The starting design is an 85-residue minibinder against a bacterial DUF488 domain-containing protein.

The target sequence is MTKPPFPASHLRVKRAYEPAASDDGTRLLVDRLWPRGLSRDKADVSDWLKDIAPSTALRQWFGHDPDRWAEFQHRYEIELQQHPSELERIRALAKKQTVTLVYGAHDELHNNAVALRNFLLRGKAGRSAIQKD

The binder begins as YLFLAWFQRQLKSLHAQVRRRMEAVKRSGGGSRRERRRLDAAENLLDAGDYLDEAYIPLKGNPRARAAIQRAGRRVVRRATALLQ

The predicted pose of the binder on its target:
Amino acid sequence: MTKPPFPASHLRVKRAYEPAASDDGTRLLVDRLWPRGLSRDKADVSDWLKDIAPSTALRQWFGHDPDRWAEFQHRYEIELQQHPSELERIRALAKKQTVTLVYGAHDELHNNAVALRNFLLRGKAGRSAIQKD
Amino acid sequence: YLFLAWFQRQLKSLHAQVRRRMEAVKRSGGGSRRERRRLDAAENLLDAGDYLDEAYIPLKGNPRARAAIQRAGRRVVRRATALLQ
């Protein structure tokens, strides 16, 4: 195990439908699809990192099935290795300030934003892994 | 696949254009109401386009449904392009 490259408290997750708060810091939407029924003004995201989201096939296979959570994280981490620049951007921001990964899924425990946070806290992009949650 | 690759490329390009123009509207202290309404409309169309893109792959084996998605997707691209002209 290695130390996270930034303070863990700097990287948060928050559902897009919860009101934005000033202590959310930089708000990054990490979904492929814009959350239904949510205006850009209400979402108040700093940026939409559409390309870092899980592939359509992976997300649909997962279907937010908790029994598939560990395998989803493994497969998503493989996909994340194709986006080293976006991972580094998030890491660089989190070194300096609070970053909130914003997501639309109903399941607050087993979603792409949580998986992305878990991956970023474990260290460098491209680490091969048997990963522990 | 020819449709999906084309559609994804169009959605990416049009989303980027709307984003750039909306940023420009904000920097100038607000464009005309007409310009903002057009950009909002294009944005809504492109968000709907993203859902069409998402739906296409799982409809493998259903060519009638896929054909309907293709028609709707081409309509989205046409209408968003017209709004941004």

Every structure here, and every gain, loss or tie in binding, is a computational estimate rather than a measurement.

The binder meets the target with two helices. From the first, K12 forms a salt bridge with target D51, and H15 rests on target W48. Along the second, E43 and D47 pair with target R40, D50 with target K50, and E54 with target R59. Between these acids, Y51 lies against a target loop at L33 and R36, while farther along P58 touches target Q60.

Is E54S deleterious to predicted binding of the target? Yes, severely. Binder E54 lies against target L33, pairs with R59 and makes a backbone hydrogen bond with Q60. With serine there, no reliable bound arrangement emerges. A small neutral side chain cannot keep the salt bridge, which is the likely cost.

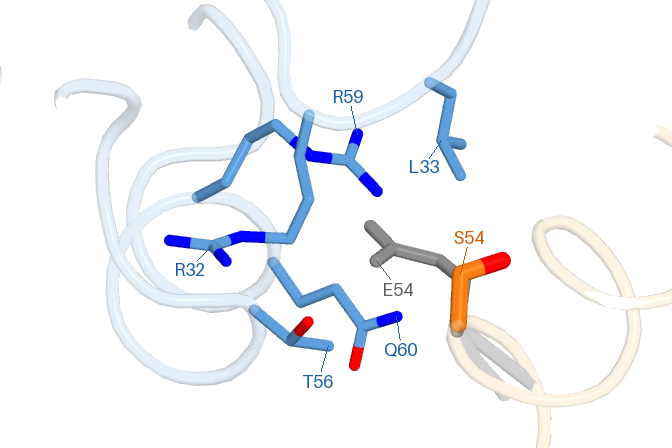
E54S is overlaid on the earlier pose, with the old side chain gray, the new one orange, and target residues including L33, R59 and Q60 blue. Each close-up shows one of several predicted models, with close polar atoms joined by dashes; a bond that most other predictions lack is treated as absent in the text.

Judge the E43K/E54L/P58L design: does modelled binding drop? Yes, it drops steeply, and the binder has no clear placement. Lysine puts a positive charge where E43 pairs with target R40, one leucine removes the acid facing target R59, and the other replaces the proline on target Q60. The charge changes look most suspect, though their shares cannot be separated.

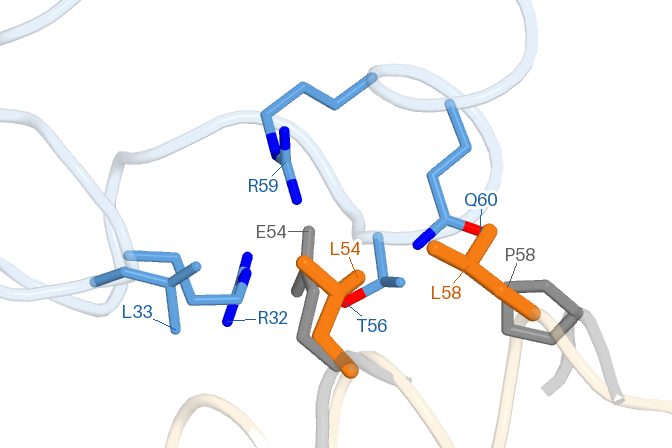
E54L and P58L are overlaid on the earlier pose near target L33, R59 and Q60.

Is it true that E54P would impair recognition of the target? True, recognition is predicted to suffer greatly, with no dependable pose. The salt bridge to target R59 is again impossible, and proline, lacking a backbone amide hydrogen, may also distort the helix.

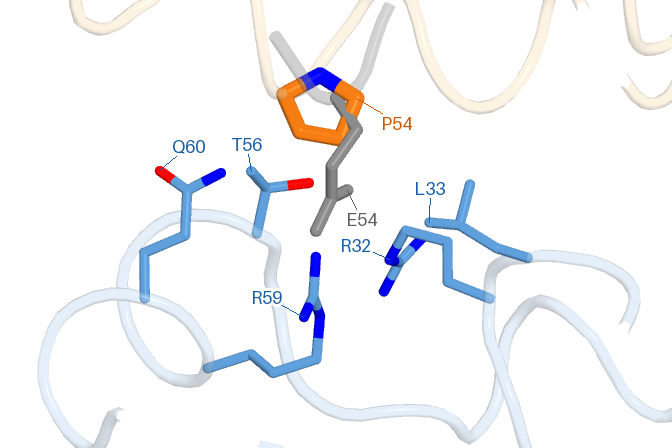
E54P is overlaid on the earlier pose beside target L33, R59 and Q60.

Is Y51F harmful to computed binding? Yes, it is harmful, and the docking becomes uncertain. Binder Y51 both lies against target L33 and R36 and hydrogen-bonds to the backbone of target W34. Phenylalanine keeps the ring but lacks the hydroxyl, suggesting that this bond helps seat the helix.

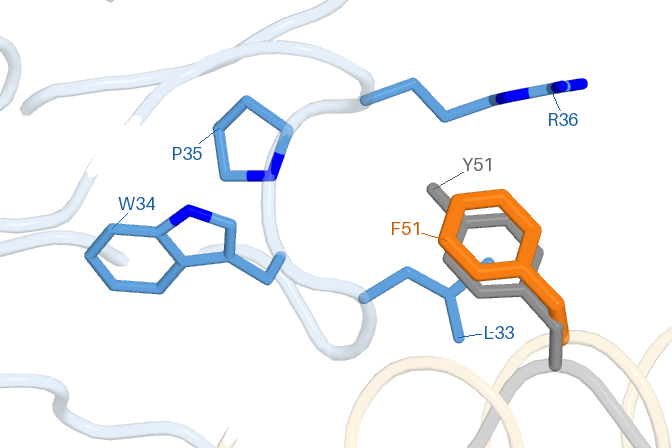
Y51F is shown with target L33, W34, P35 and R36.

Consider the D50W design: does predicted binding fall? Yes, it falls a long way, leaving no trustworthy complex. Binder D50 offers a negative charge to target K50. Tryptophan gives up that pairing, and its large ring may be hard to accommodate as well.

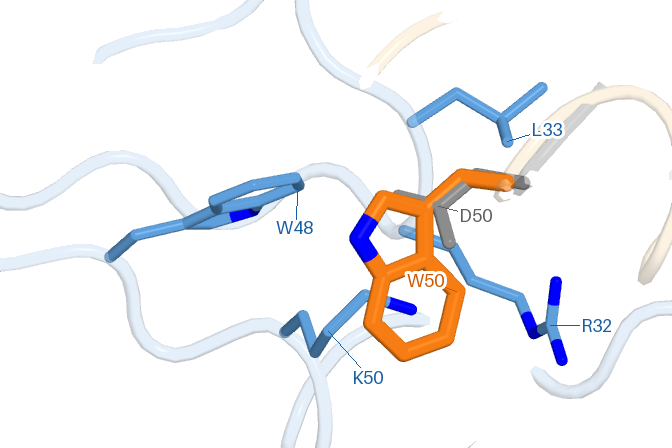
D50W appears among target R32, L33, W48 and K50.

Would R19Y/Y51D/E54Q impair recognition? It would, badly, and the model cannot settle on a pose. Binder R19 only grazes target D47 and W48, so the other changes seem likelier causes. Aspartate strips the ring away from target L33 and R36, and glutamine offers target R59 the shape of glutamate without its charge.

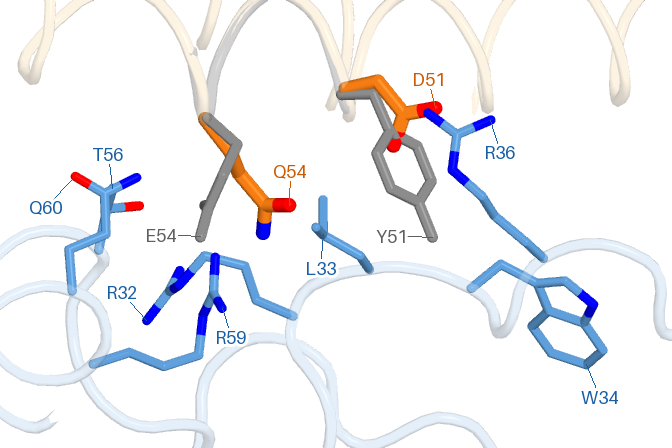
E54Q and Y51D are overlaid on the earlier pose near target L33, W34, R36 and R59.

Is E43G/Y51F/P58Y deleterious to expected binding? Yes, deleterious, and the binder's position is left in doubt. Glycine removes the side chain paired with target R40, phenylalanine cannot hydrogen-bond to target W34, and tyrosine adds bulk by target Q60. Y51F is costly alone, so this says little about the other two.

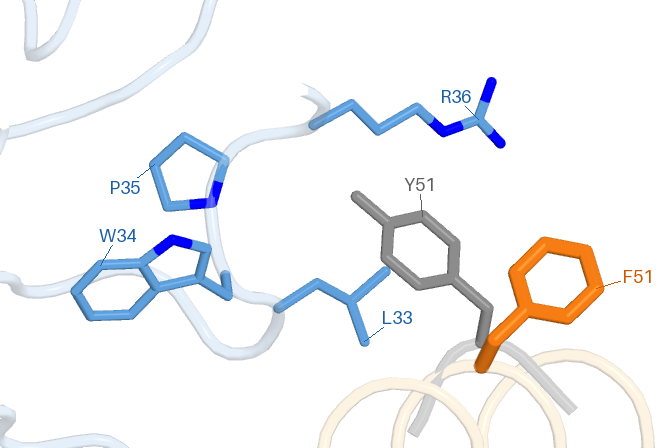
The Y51F change in this design is shown with target L33, W34 and R36.

Weigh up H15I/R19Y/Y51W: does computed binding drop? Yes, sharply, with no convincing fit to the target. The first two changes alter binder residues next to target W48. The third puts a larger ring without a hydroxyl against the target loop from L33 to R36. A poor match there is plausible, but any of the three could contribute.

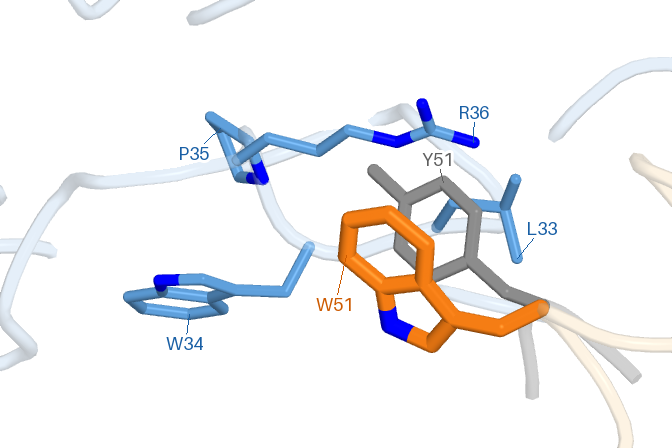
Y51W is drawn beside target L33, W34, P35 and R36.

Suppose someone claims that R19K/D50T/E54D would impair recognition. Is that true? True, the predicted loss is large, and no pose can be trusted. Two changes keep their charge, whereas D50T removes the acid that pairs with target K50. That makes threonine the leading suspect, although this design does not isolate it.

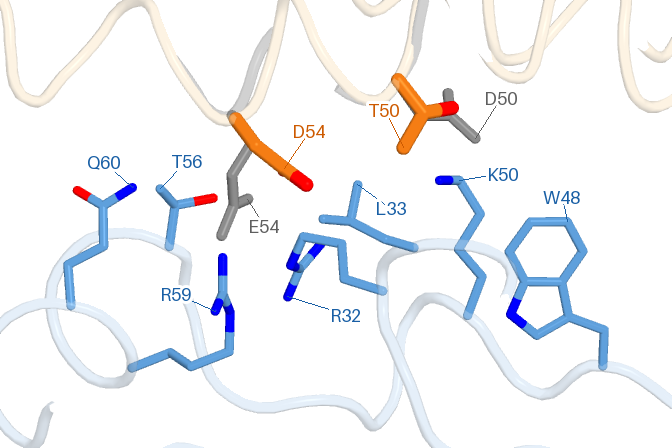
E54D and D50T are overlaid on the earlier pose near target L33, K50 and R59.

Is E43F deleterious to modelled binding? No, it is advantageous. Glutamate touches only target R40, while phenylalanine lies against W34, R40 and W48, and covering that aromatic patch probably outweighs the lost charge. Target R40 loses its salt bridges to binder E43 and D47 but gains one to binder D40. Binder D47 also eases off target W34, H15 reaches target K50, and E54 adds a hydrogen bond to target Q60. This design replaces the start as the current lead.

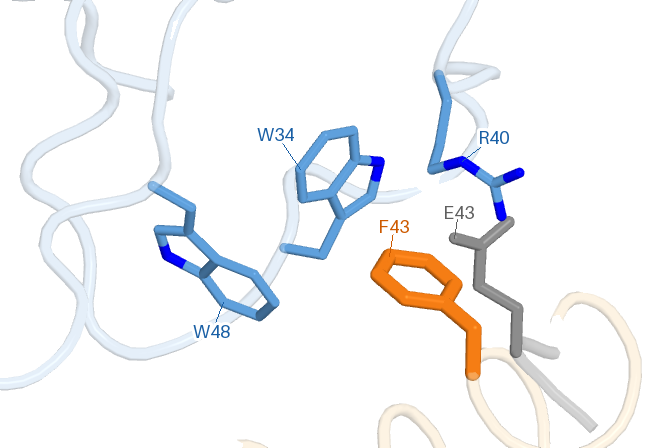
E43F is shown with target W34, R40 and W48.

Now add P58K to the current lead: does predicted binding drop? No, it holds about steady. Proline rests on target Q60 and lysine only brushes it, while binder I57 picks up contact with target T56. The two shifts may offset each other, and the change is not kept.

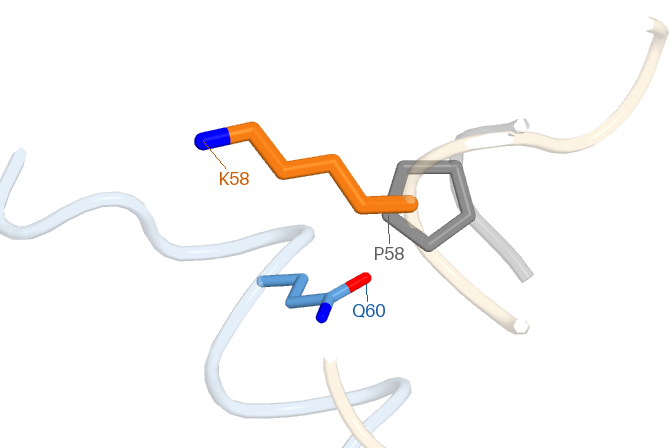
P58K is drawn next to target Q60.

Is it true that E54D would impair recognition by the current lead? Not true, recognition is predicted to improve. Aspartate keeps the contact with target L33, the salt bridge to R59 and the hydrogen bonds to Q60, giving up only some packing against Q60. The contacts show no obvious gain, though a shorter acid may have less flexibility to lose on binding. E54D joins E43F in the current lead, and suspicion of D50T in the earlier triple grows.

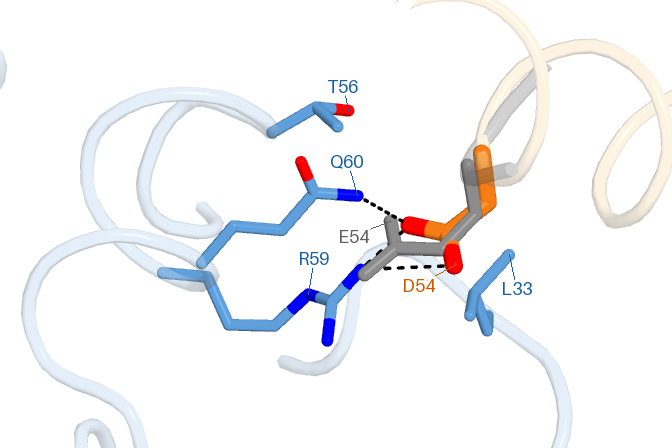
E54D appears with target L33, T56, R59 and Q60.

Is D50L detrimental to computed binding? Yes, strongly, and the binder no longer docks convincingly. Leucine branches much as aspartate does but cannot form the salt bridge with target K50. Taken with the tryptophan and threonine designs, this points to a need for the charge.

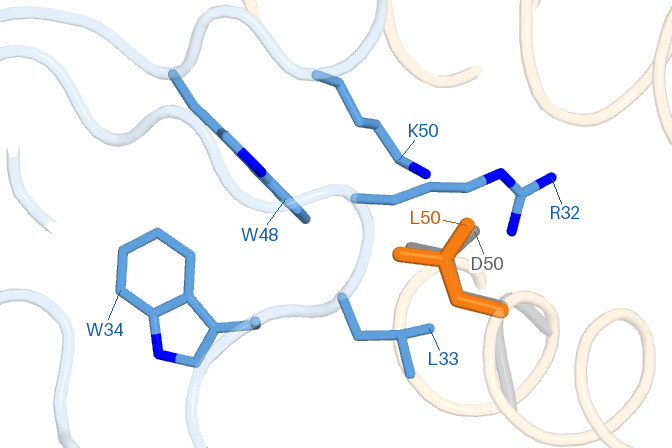
D50L is overlaid on the earlier pose near target L33, W34, W48 and K50.

Judge the binder's D47V change: does expected binding drop? No, it climbs a great deal. In the current lead this aspartate has no salt bridge and hardly reaches target W34. Valine nestles against both target W34 and W48, apparently trading an idle charge for a nonpolar surface one helical turn from binder F43. The current lead now carries E43F/D47V/E54D.

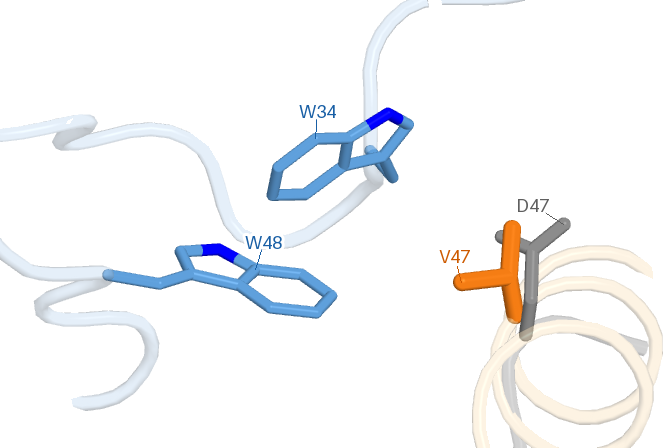
Binder D47V is shown with target W34 and W48.

Would F43Y impair recognition? It would, according to the prediction. Tyrosine touches the same target residues, W34, R40 and W48, but binder M22 loses contact with target R40, and binder E23 comes close to the like-charged target D47. The added hydroxyl may nudge the binder into a less comfortable position. Phenylalanine stays.

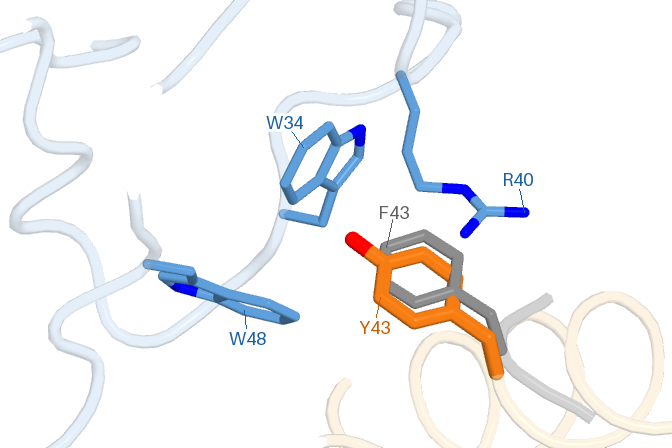
F43Y is drawn among target W34, R40 and W48.

Is Y1D/R19K/P58K deleterious to modelled binding? No, it is advantageous, and all three changes are kept. Binder position 1, in a loop, makes no steady target contact either way. K19, like the arginine in the current lead, pairs with target D47 while sitting near the positive target R89. K58 rests on target Q60 as proline does, and binder I57 gains target T56. That gain also accompanies the neutral P58K design, so the contacts do not explain the improvement, and no single change can claim it.

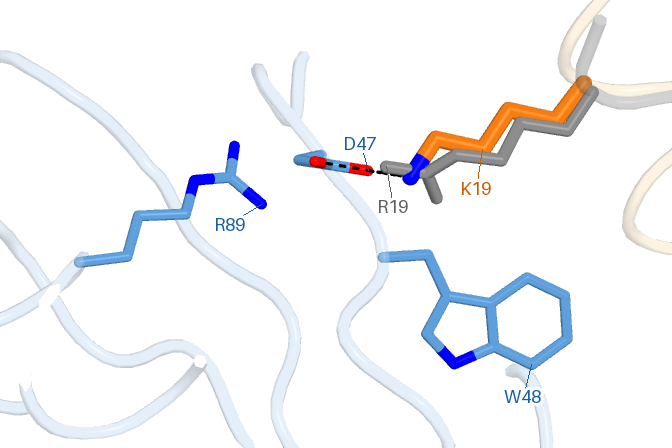
R19K is shown with target D47, W48 and R89.

The best design overall is therefore Y1D/R19K/E43F/D47V/E54D/P58K, predicted to bind far better than the start, with a confidently modelled interface.

Its sequence is DLFLAWFQRQLKSLHAQVKRRMEAVKRSGGGSRRERRRLDAAFNLLVAGDYLDDAYIKLKGNPRARAAIQRAGRRVVRRATALLQ

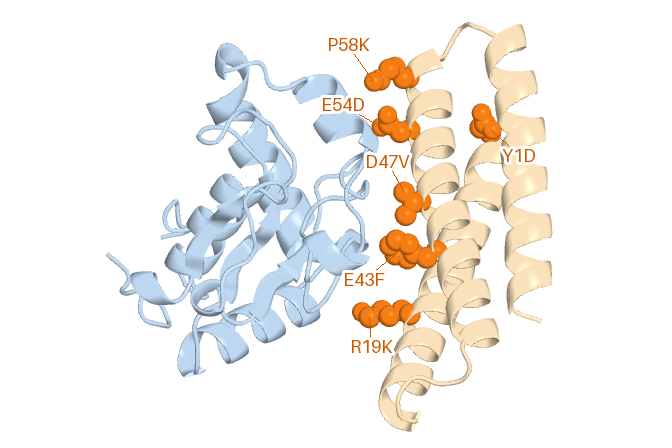
The whole final complex has the target in pale blue, the binder in pale orange, and the side chains that differ from the start as orange spheres.

So what does this target want from a binder? The predictions favor a second helix that offers nonpolar side chains to target W34 and W48, with phenylalanine at binder position 43 and valine at 47. They favor tyrosine at 51, with its ring on target L33 and R36 and its hydroxyl available to the W34 backbone. They also favor acids at 50 and 54, facing target K50 and R59, with aspartate preferred to glutamate at 54. Around this core, binder H15, K19, M22, D40 and I57 add supporting contacts, and position 58 accepts proline or lysine.

The same predictions argue against removing the charge at 50 or 54, dropping the hydroxyl at 51, adding one to the ring at 43, or leaving acids at 43 and 47 where nonpolar side chains can cover the target's tryptophans.